Scientist: The target is an S1 motif domain-containing protein from Actinomycetes: MAALPVGAPIAGEVIGRQPFGVFIRIDGAPDAVGLAEVTTMPREGELPPMGARITGTVVSHAEHNHQVRVRLANRRP

The starting antibody Fv, numbered sequentially along each chain, is: VH: QVQLQESGPGLVKPSQTLSLTCSFSGFSLSTSGNLIGWIRQPSGKGLEWLAHINWNDYKDYNPSLKSRLTISKDTSKNQVSLKITSVTAADTAVYFCARNLSETGAFVSWGQGTLVTVSS VL: DIQMTQSTSSLSASVGDRVTITCRASQSIYFTLNWYQQKPGKAVKLLIYWASSLQSGVPSRFSGSGSGTDYTLTISSLQQEDFATYFCQQILLTPTTFGQGTKLEIK

Structure prediction before any mutation:
């Protein structure tokens, strides 16, 4: 919870890929999972592939702090 | 009020193409964050996801059926279509369309479903 | 594919009972699980998303919990309108998959 405040930088790995976005396992936060919504990505960009390393920032928290919403900084294969 | 309604042929002969339409109101698929998905339920069985389409025309299909599925949208008519080619008796099911939201990934509103029977 | 198993296909209960319905994933799904209610002749209704978040308009007697591979839906005091079939859904991986359902029947 406190380790992932809004605006915090994160790094992680894509562990789920869906038409609505990608799920991220966040480095250093084993009890959290991130969702990068498709709405927060470049219009011409594609969803990152499974296993991709990503960086980004925390945008908001889910109601129960098990999941956070993130904005990806860059796409990395 | 969000509303979705499926329409389809009711009865389709084997080997033909099944065409389904989802007509919806209360939201626009041109608005970011909205997706439409198709799910089916054979009689007495569980739910099987078929396809999604989003506002940016990104499409995703169940890999087990991908070669037979085509999803498309007409945003001016608030309609989404699903086609399934080369149907067999295994495609007999109730077909649902549902609104999915990117912020949760959940199917927040569903149609009532339409029964499609594949029979000679 | 991630398989979702609801080990109980049918469950009998009485109005006022506390009811627990379980769902097991074939691998860890990190709380990426939804619960739905299905009644004959009615649209499917979302109850719980991300394992434990209550959907707007859903009565507070419904709750969700779990982690890893094991998740539960609980109805704290069963009402007459709660007799229905309940499905879980994982949304971590494509294809998104559903449990086969648990039918909750009047005892």

Colleague: All the structures and binding outcomes here are computed predictions, with no measurements behind them.

Scientist: Using H: and L: for the antibody chains and no prefix for the target, I claim L:Tyr30→Gln improves binding. Agree or disagree?

Colleague: Disagree; predicted binding is about equal, so the starting design remains the baseline. In CDR-L1, tyrosine rests against Ile15 and Val33. Glutamine keeps only Val33, and L:Thr94 loses its hydrogen bond to the Arg17 backbone, apparently at little cost.

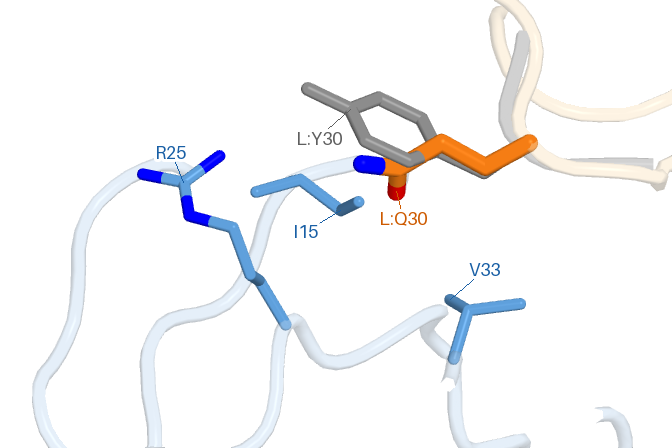
L:Tyr30→Gln, with the old side chain gray, the new one orange, and target residues Ile15, Arg25 and Val33 blue. The close-ups each come from a single predicted structure, whose polar contacts are dashed; the text goes by what most predictions agree on, which may be fewer bonds.

Scientist: Does H:Tyr58→Gly + H:Gly105→Leu leave binding better or worse?

Colleague: Worse, by prediction. Leucine reaches Phe20, Phe23 and Leu35, where glycine only grazes Phe20. But removing the CDR-H2 tyrosine gives up its contacts with Pro19 and Leu47, and H:Leu35 also leaves Pro19. Those losses may outweigh the new hydrophobic packing.

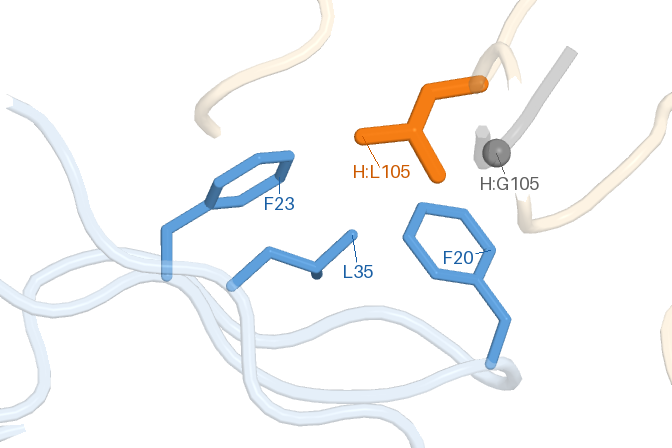
H:Gly105→Leu beside Phe20, Phe23 and Leu35.

Scientist: Would H:Ser102→Val + L:Trp50→Ser compromise the hold?

Colleague: Unlikely; the modelled hold stays about the same. In CDR-H3, valine keeps Phe20 and trades serine's hydrogen bond to Glu37 for packing against Glu37 and Thr39. In CDR-L2, tryptophan's contacts with Leu35, Ala62 and Gln67 give way to a hydrogen bond with Gln67. The trades may offset each other, and neither is kept.

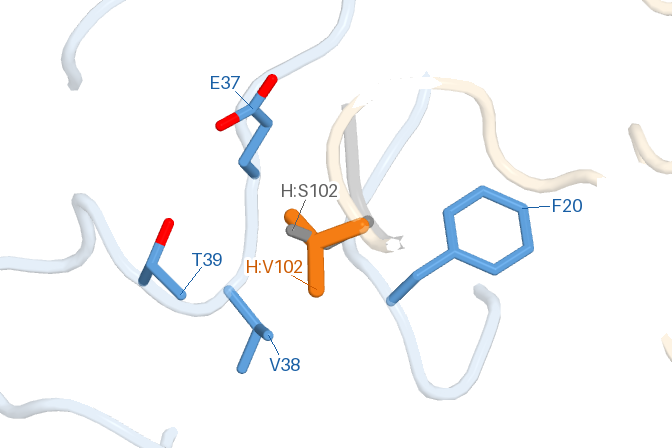
H:Ser102→Val with Phe20, Glu37 and Thr39.

Scientist: Tell me what L:Phe31→Leu does to affinity.

Colleague: It leaves predicted affinity essentially unchanged, so the baseline stands. Both side chains lie against His66, suggesting that this contact doesn't need an aromatic ring.

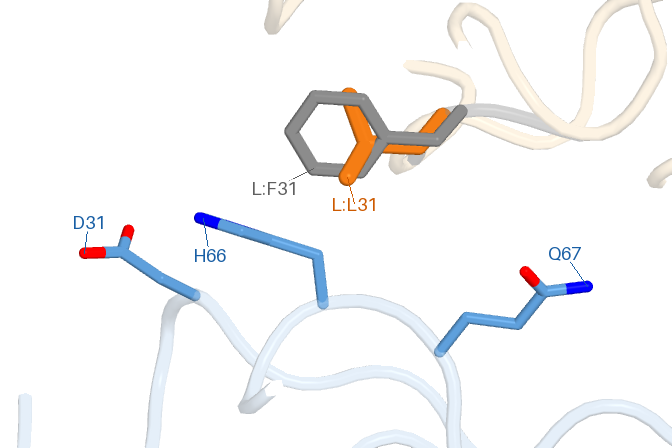
L:Phe31→Leu near Asp31, His66 and Gln67.

Scientist: Quick check on H:Asn54→Phe + H:Glu103→Trp: gain, loss, or wash?

Colleague: A predicted loss. Phenylalanine settles against Pro19 and Phe20, where asparagine hardly reaches the target, and tryptophan extends the backbone hydrogen bonding at H:103 from Arg69 to Glu37 and Gln67 as well. However, H:Leu35 leaves Pro19, and the hydrogen bonds from H:Ser102 to Glu37 and L:Thr94 to Arg17 disappear. The added bulk may displace its neighbours.

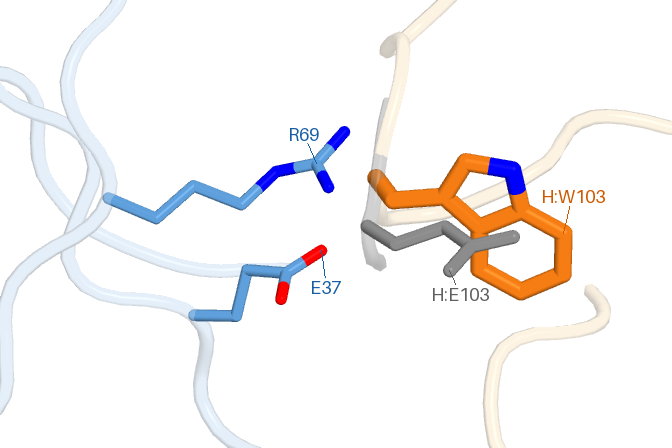
H:Glu103→Trp alongside Glu37 and Arg69.

Scientist: Claim: the L:Tyr30→Phe variant binds better than the baseline. Agree?

Colleague: I disagree; it's computed to be about equal and isn't adopted. The ring still covers Ile15 and Val33, so the hydroxyl seems dispensable.

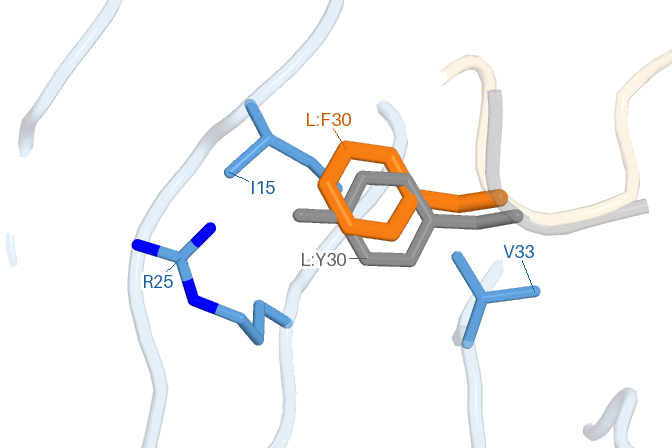
L:Tyr30→Phe with Ile15, Arg25 and Val33.

Scientist: Is binding better or worse with L:Tyr30→His + L:Thr94→Ser?

Colleague: Better in the prediction, making this the new baseline. Histidine retains Ile15 but not Val33. In CDR-L3, threonine's hydrogen bonds to Gln18 and the Arg17 backbone give way to a backbone-to-backbone bond with Arg17. The smaller, unbranched serine may let the loop fit this target strand more closely, though neither substitution is tested alone.

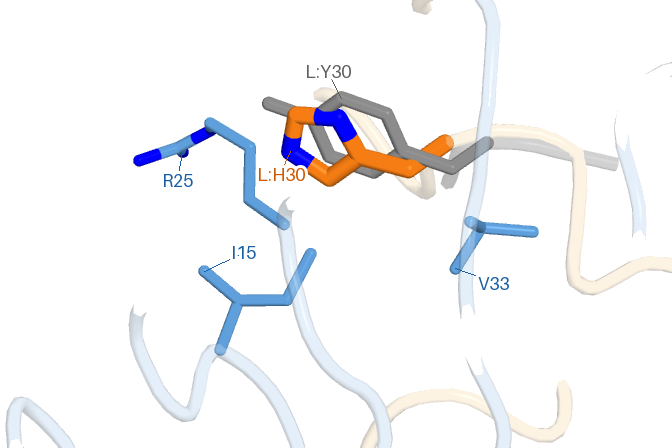
L:Tyr30→His beside Ile15, Arg25 and Val33.

Scientist: Is L:Trp50→Met + L:Leu92→Val likely to loosen the hold?

Colleague: No, the expected hold is similar, and the baseline stays. Tryptophan now touches Phe23, Leu35, Gln67 and Val68; methionine keeps only the packing against Phe23 and Gln67. Valine retains leucine's Ile15 and Phe23 contacts but drops Gly16, and both L:92 and L:Ser94 lose their backbone bonds with Arg17. H:Glu103 exchanges backbone hydrogen bonds for a salt bridge with Arg69, which may compensate.

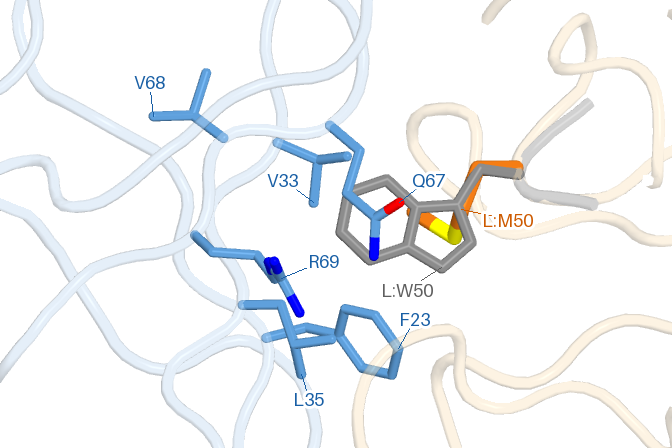
L:Trp50→Met among Phe23, Leu35, Gln67 and Val68.

Scientist: What does L:Ile91→Phe + L:Leu92→Met do to affinity?

Colleague: It lowers predicted affinity. The backbone bonds to Gln18 and Arg17 survive, but L:91 loses Phe20, while L:92 loses Gly16 and Phe23. H:Glu103 also lets go of Glu37 and Arg69. Both replacements are hydrophobic, so shape probably matters around these target rings.

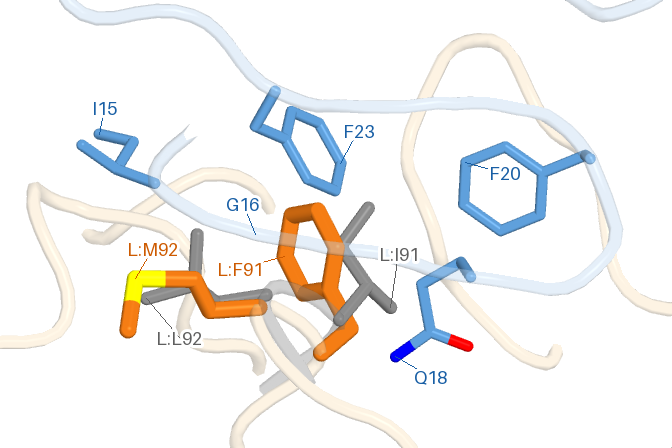
L:Ile91→Phe + L:Leu92→Met with Ile15, Gly16, Gln18, Phe20 and Phe23.

Scientist: H:Gly105→Asn next: gain, loss, or wash?

Colleague: A computed loss. Asparagine makes fuller contact with Phe20 than glycine does and hydrogen-bonds to Gln67. Yet H:Ser102 leaves Phe20, and H:Glu103 loses its backbone bond to Glu37 and its packing against Arg69. Glycine may permit a CDR-H3 shape that a side chain disturbs.

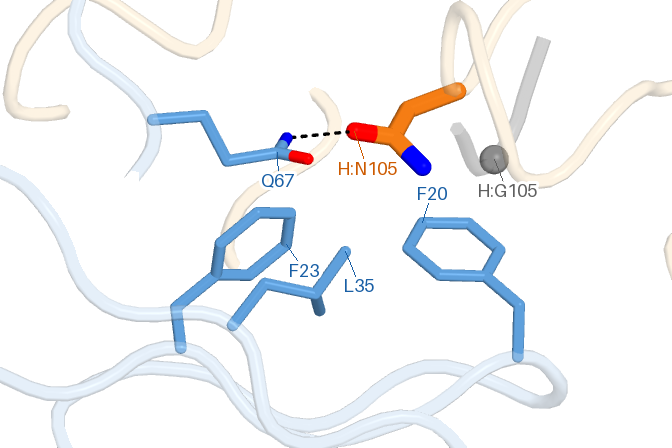
H:Gly105→Asn near Phe20, Phe23, Leu35 and Gln67.

Scientist: Suppose I say L:Phe31→Thr + L:Leu92→Phe beats the baseline. Do you agree?

Colleague: No, it's predicted to bind worse. L:Phe31 lies against Asp31 and Val33 in this baseline, and threonine swaps that for a hydrogen bond to Gln67. Phenylalanine at L:92 keeps leucine's contacts, while L:Trp50 shifts from Val68 to Arg69 and H:Glu103 stops packing against Arg69. The contacts don't reveal which substitution is responsible.

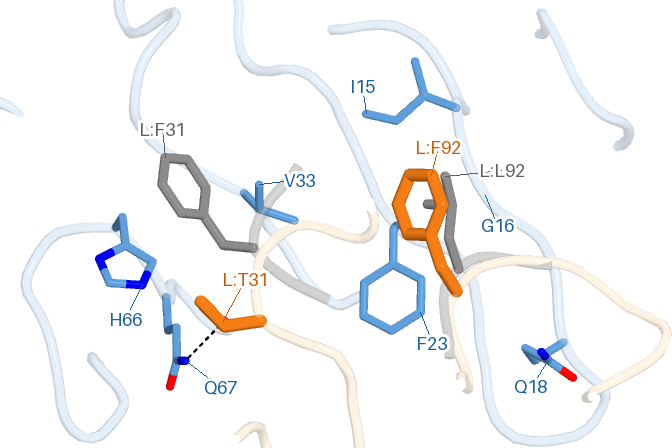
L:Phe31→Thr + L:Leu92→Phe with Ile15, Phe23, Val33 and Gln67.

Scientist: Tell me whether L:Leu93→Ile makes binding better or worse.

Colleague: Better, as modelled, and it joins the baseline. Both residues touch Met50 and make a backbone hydrogen bond to Gln18, and L:Trp50 even loses Val68, so the contacts don't explain the gain. Isoleucine branches closer to the backbone and might steady an extended stretch of CDR-L3.

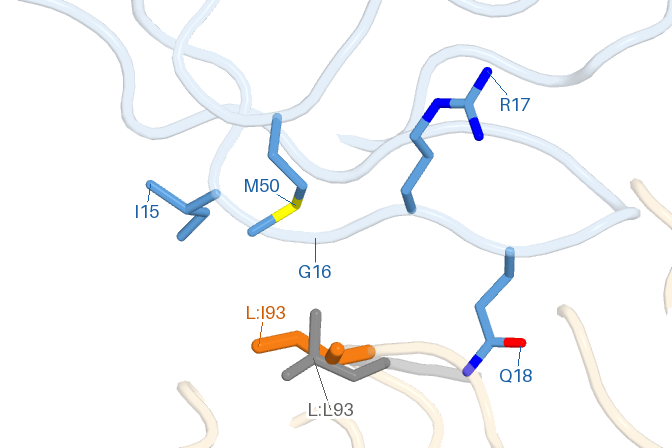
L:Leu93→Ile beside Arg17, Gln18 and Met50.

Scientist: Would H:Ser32→Tyr + L:Ile91→Val compromise the hold?

Colleague: Yes, the predicted hold is far weaker. In CDR-H1, serine only brushes Thr39, whereas tyrosine leans on it and hydrogen-bonds to Glu37. However, H:Ser102 and H:Glu103 lose contacts with Glu37. Valine keeps the Gln18 backbone bond but, being a carbon shorter, misses Phe20 and Phe23. Lost packing and competition for Glu37 could both contribute.

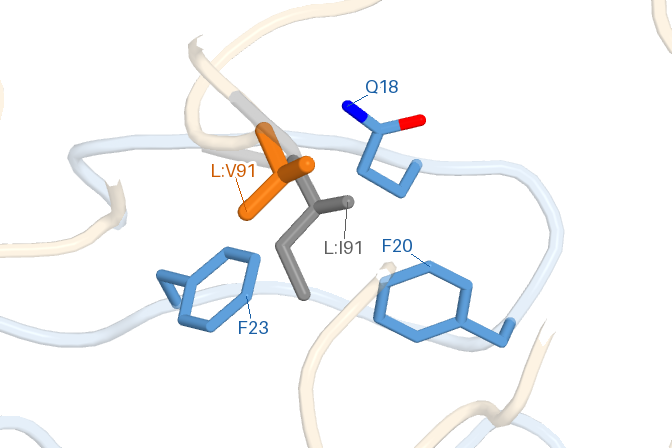
L:Ile91→Val with Gln18, Phe20 and Phe23.

Scientist: How does H:Asp60→Ser + L:Ser53→Asn affect affinity?

Colleague: It raises predicted affinity, and both carry forward. H:60 touches Pro19 either way. At L:53, serine scarcely reaches His64 and Gln67, while asparagine's longer amide hydrogen-bonds to Gln67 and the Glu63 backbone. L:Trp50 gains Ala62, although H:Tyr58 leaves Pro19 and L:Phe31 leaves His66. The new bonds are a plausible cause, but removing aspartate's charge may also help.

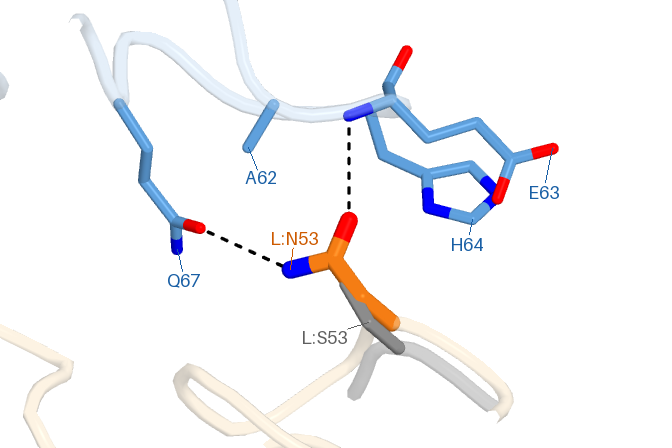
L:Ser53→Asn near Ala62, Glu63, His64 and Gln67.

Scientist: Sanity check on H:Thr104→Trp + L:Ser94→Trp: gain, loss, or wash?

Colleague: A large predicted loss. At H:104, threonine just skims Leu35 and Arg69, while tryptophan spreads across His61, Ala62, Gln67, Val68 and Arg69. Tryptophan at L:94 still touches Gln18 but forfeits the backbone bond with Arg17. L:Leu92 also loses Gly16, and L:Trp50 loses Ala62. The large rings may push the light-chain loops out of position.

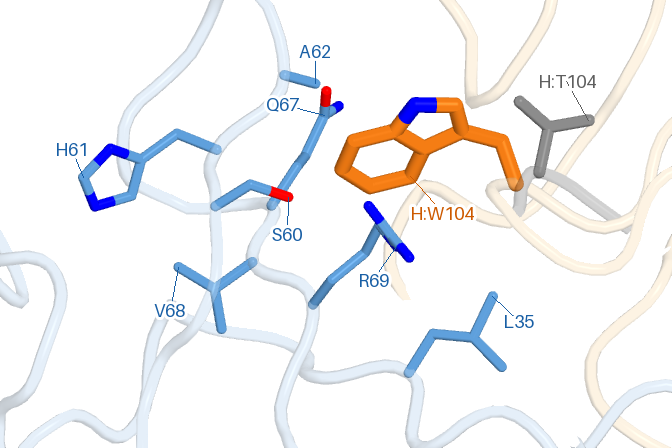
H:Thr104→Trp among His61, Ala62, Gln67, Val68 and Arg69.

Scientist: Which design comes out best overall?

Colleague: The one carrying H:Asp60→Ser + L:Tyr30→His + L:Ser53→Asn + L:Leu93→Ile + L:Thr94→Ser. It's predicted to bind far better than the start, with a confidently modelled interface: VH: QVQLQESGPGLVKPSQTLSLTCSFSGFSLSTSGNLIGWIRQPSGKGLEWLAHINWNDYKSYNPSLKSRLTISKDTSKNQVSLKITSVTAADTAVYFCARNLSETGAFVSWGQGTLVTVSS VL: DIQMTQSTSSLSASVGDRVTITCRASQSIHFTLNWYQQKPGKAVKLLIYWASNLQSGVPSRFSGSGSGTDYTLTISSLQQEDFATYFCQQILISPTTFGQGTKLEIK

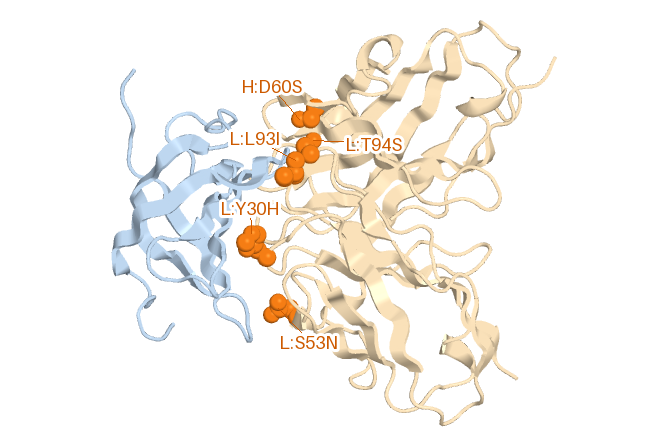
The final complex, with the target pale blue, the binder pale orange, and side chains that differ from the start as orange spheres.

Scientist: So what does this target want from a binder?

Colleague: The predictions favor a CDR-L3 whose backbone bonds to Arg17 and Gln18, with branched aliphatic side chains alongside: L:Ile91 against Phe20 and Phe23, L:Leu92 against Ile15, Gly16 and Phe23, and L:Ile93 against Met50. They favor a small serine at L:94 and an amide at L:53 reaching Glu63 and Gln67, though these arrive paired with L:His30 and H:Ser60 respectively. L:30 tolerates several side chains, and L:Trp50, despite its broad contacts, is replaceable in the pairs tried.

On the heavy chain, H:Leu35, H:His52 and H:Ser60 surround Pro19, and H:Trp55 covers Val38, Thr39 and Glu44. H:Ser102 hydrogen-bonds to Glu37, H:Glu103 makes backbone bonds to Glu37 and Arg69, and glycine is preferred at H:105.

The predictions disfavor the variants that resize L:Ile91, strip away H:Tyr58, or put tryptophan into CDR-H3 or at L:94, although all involve paired substitutions. Above all, they warn against gaining new contacts at the expense of those already around Arg17, Pro19, Phe20, Phe23 and Glu37.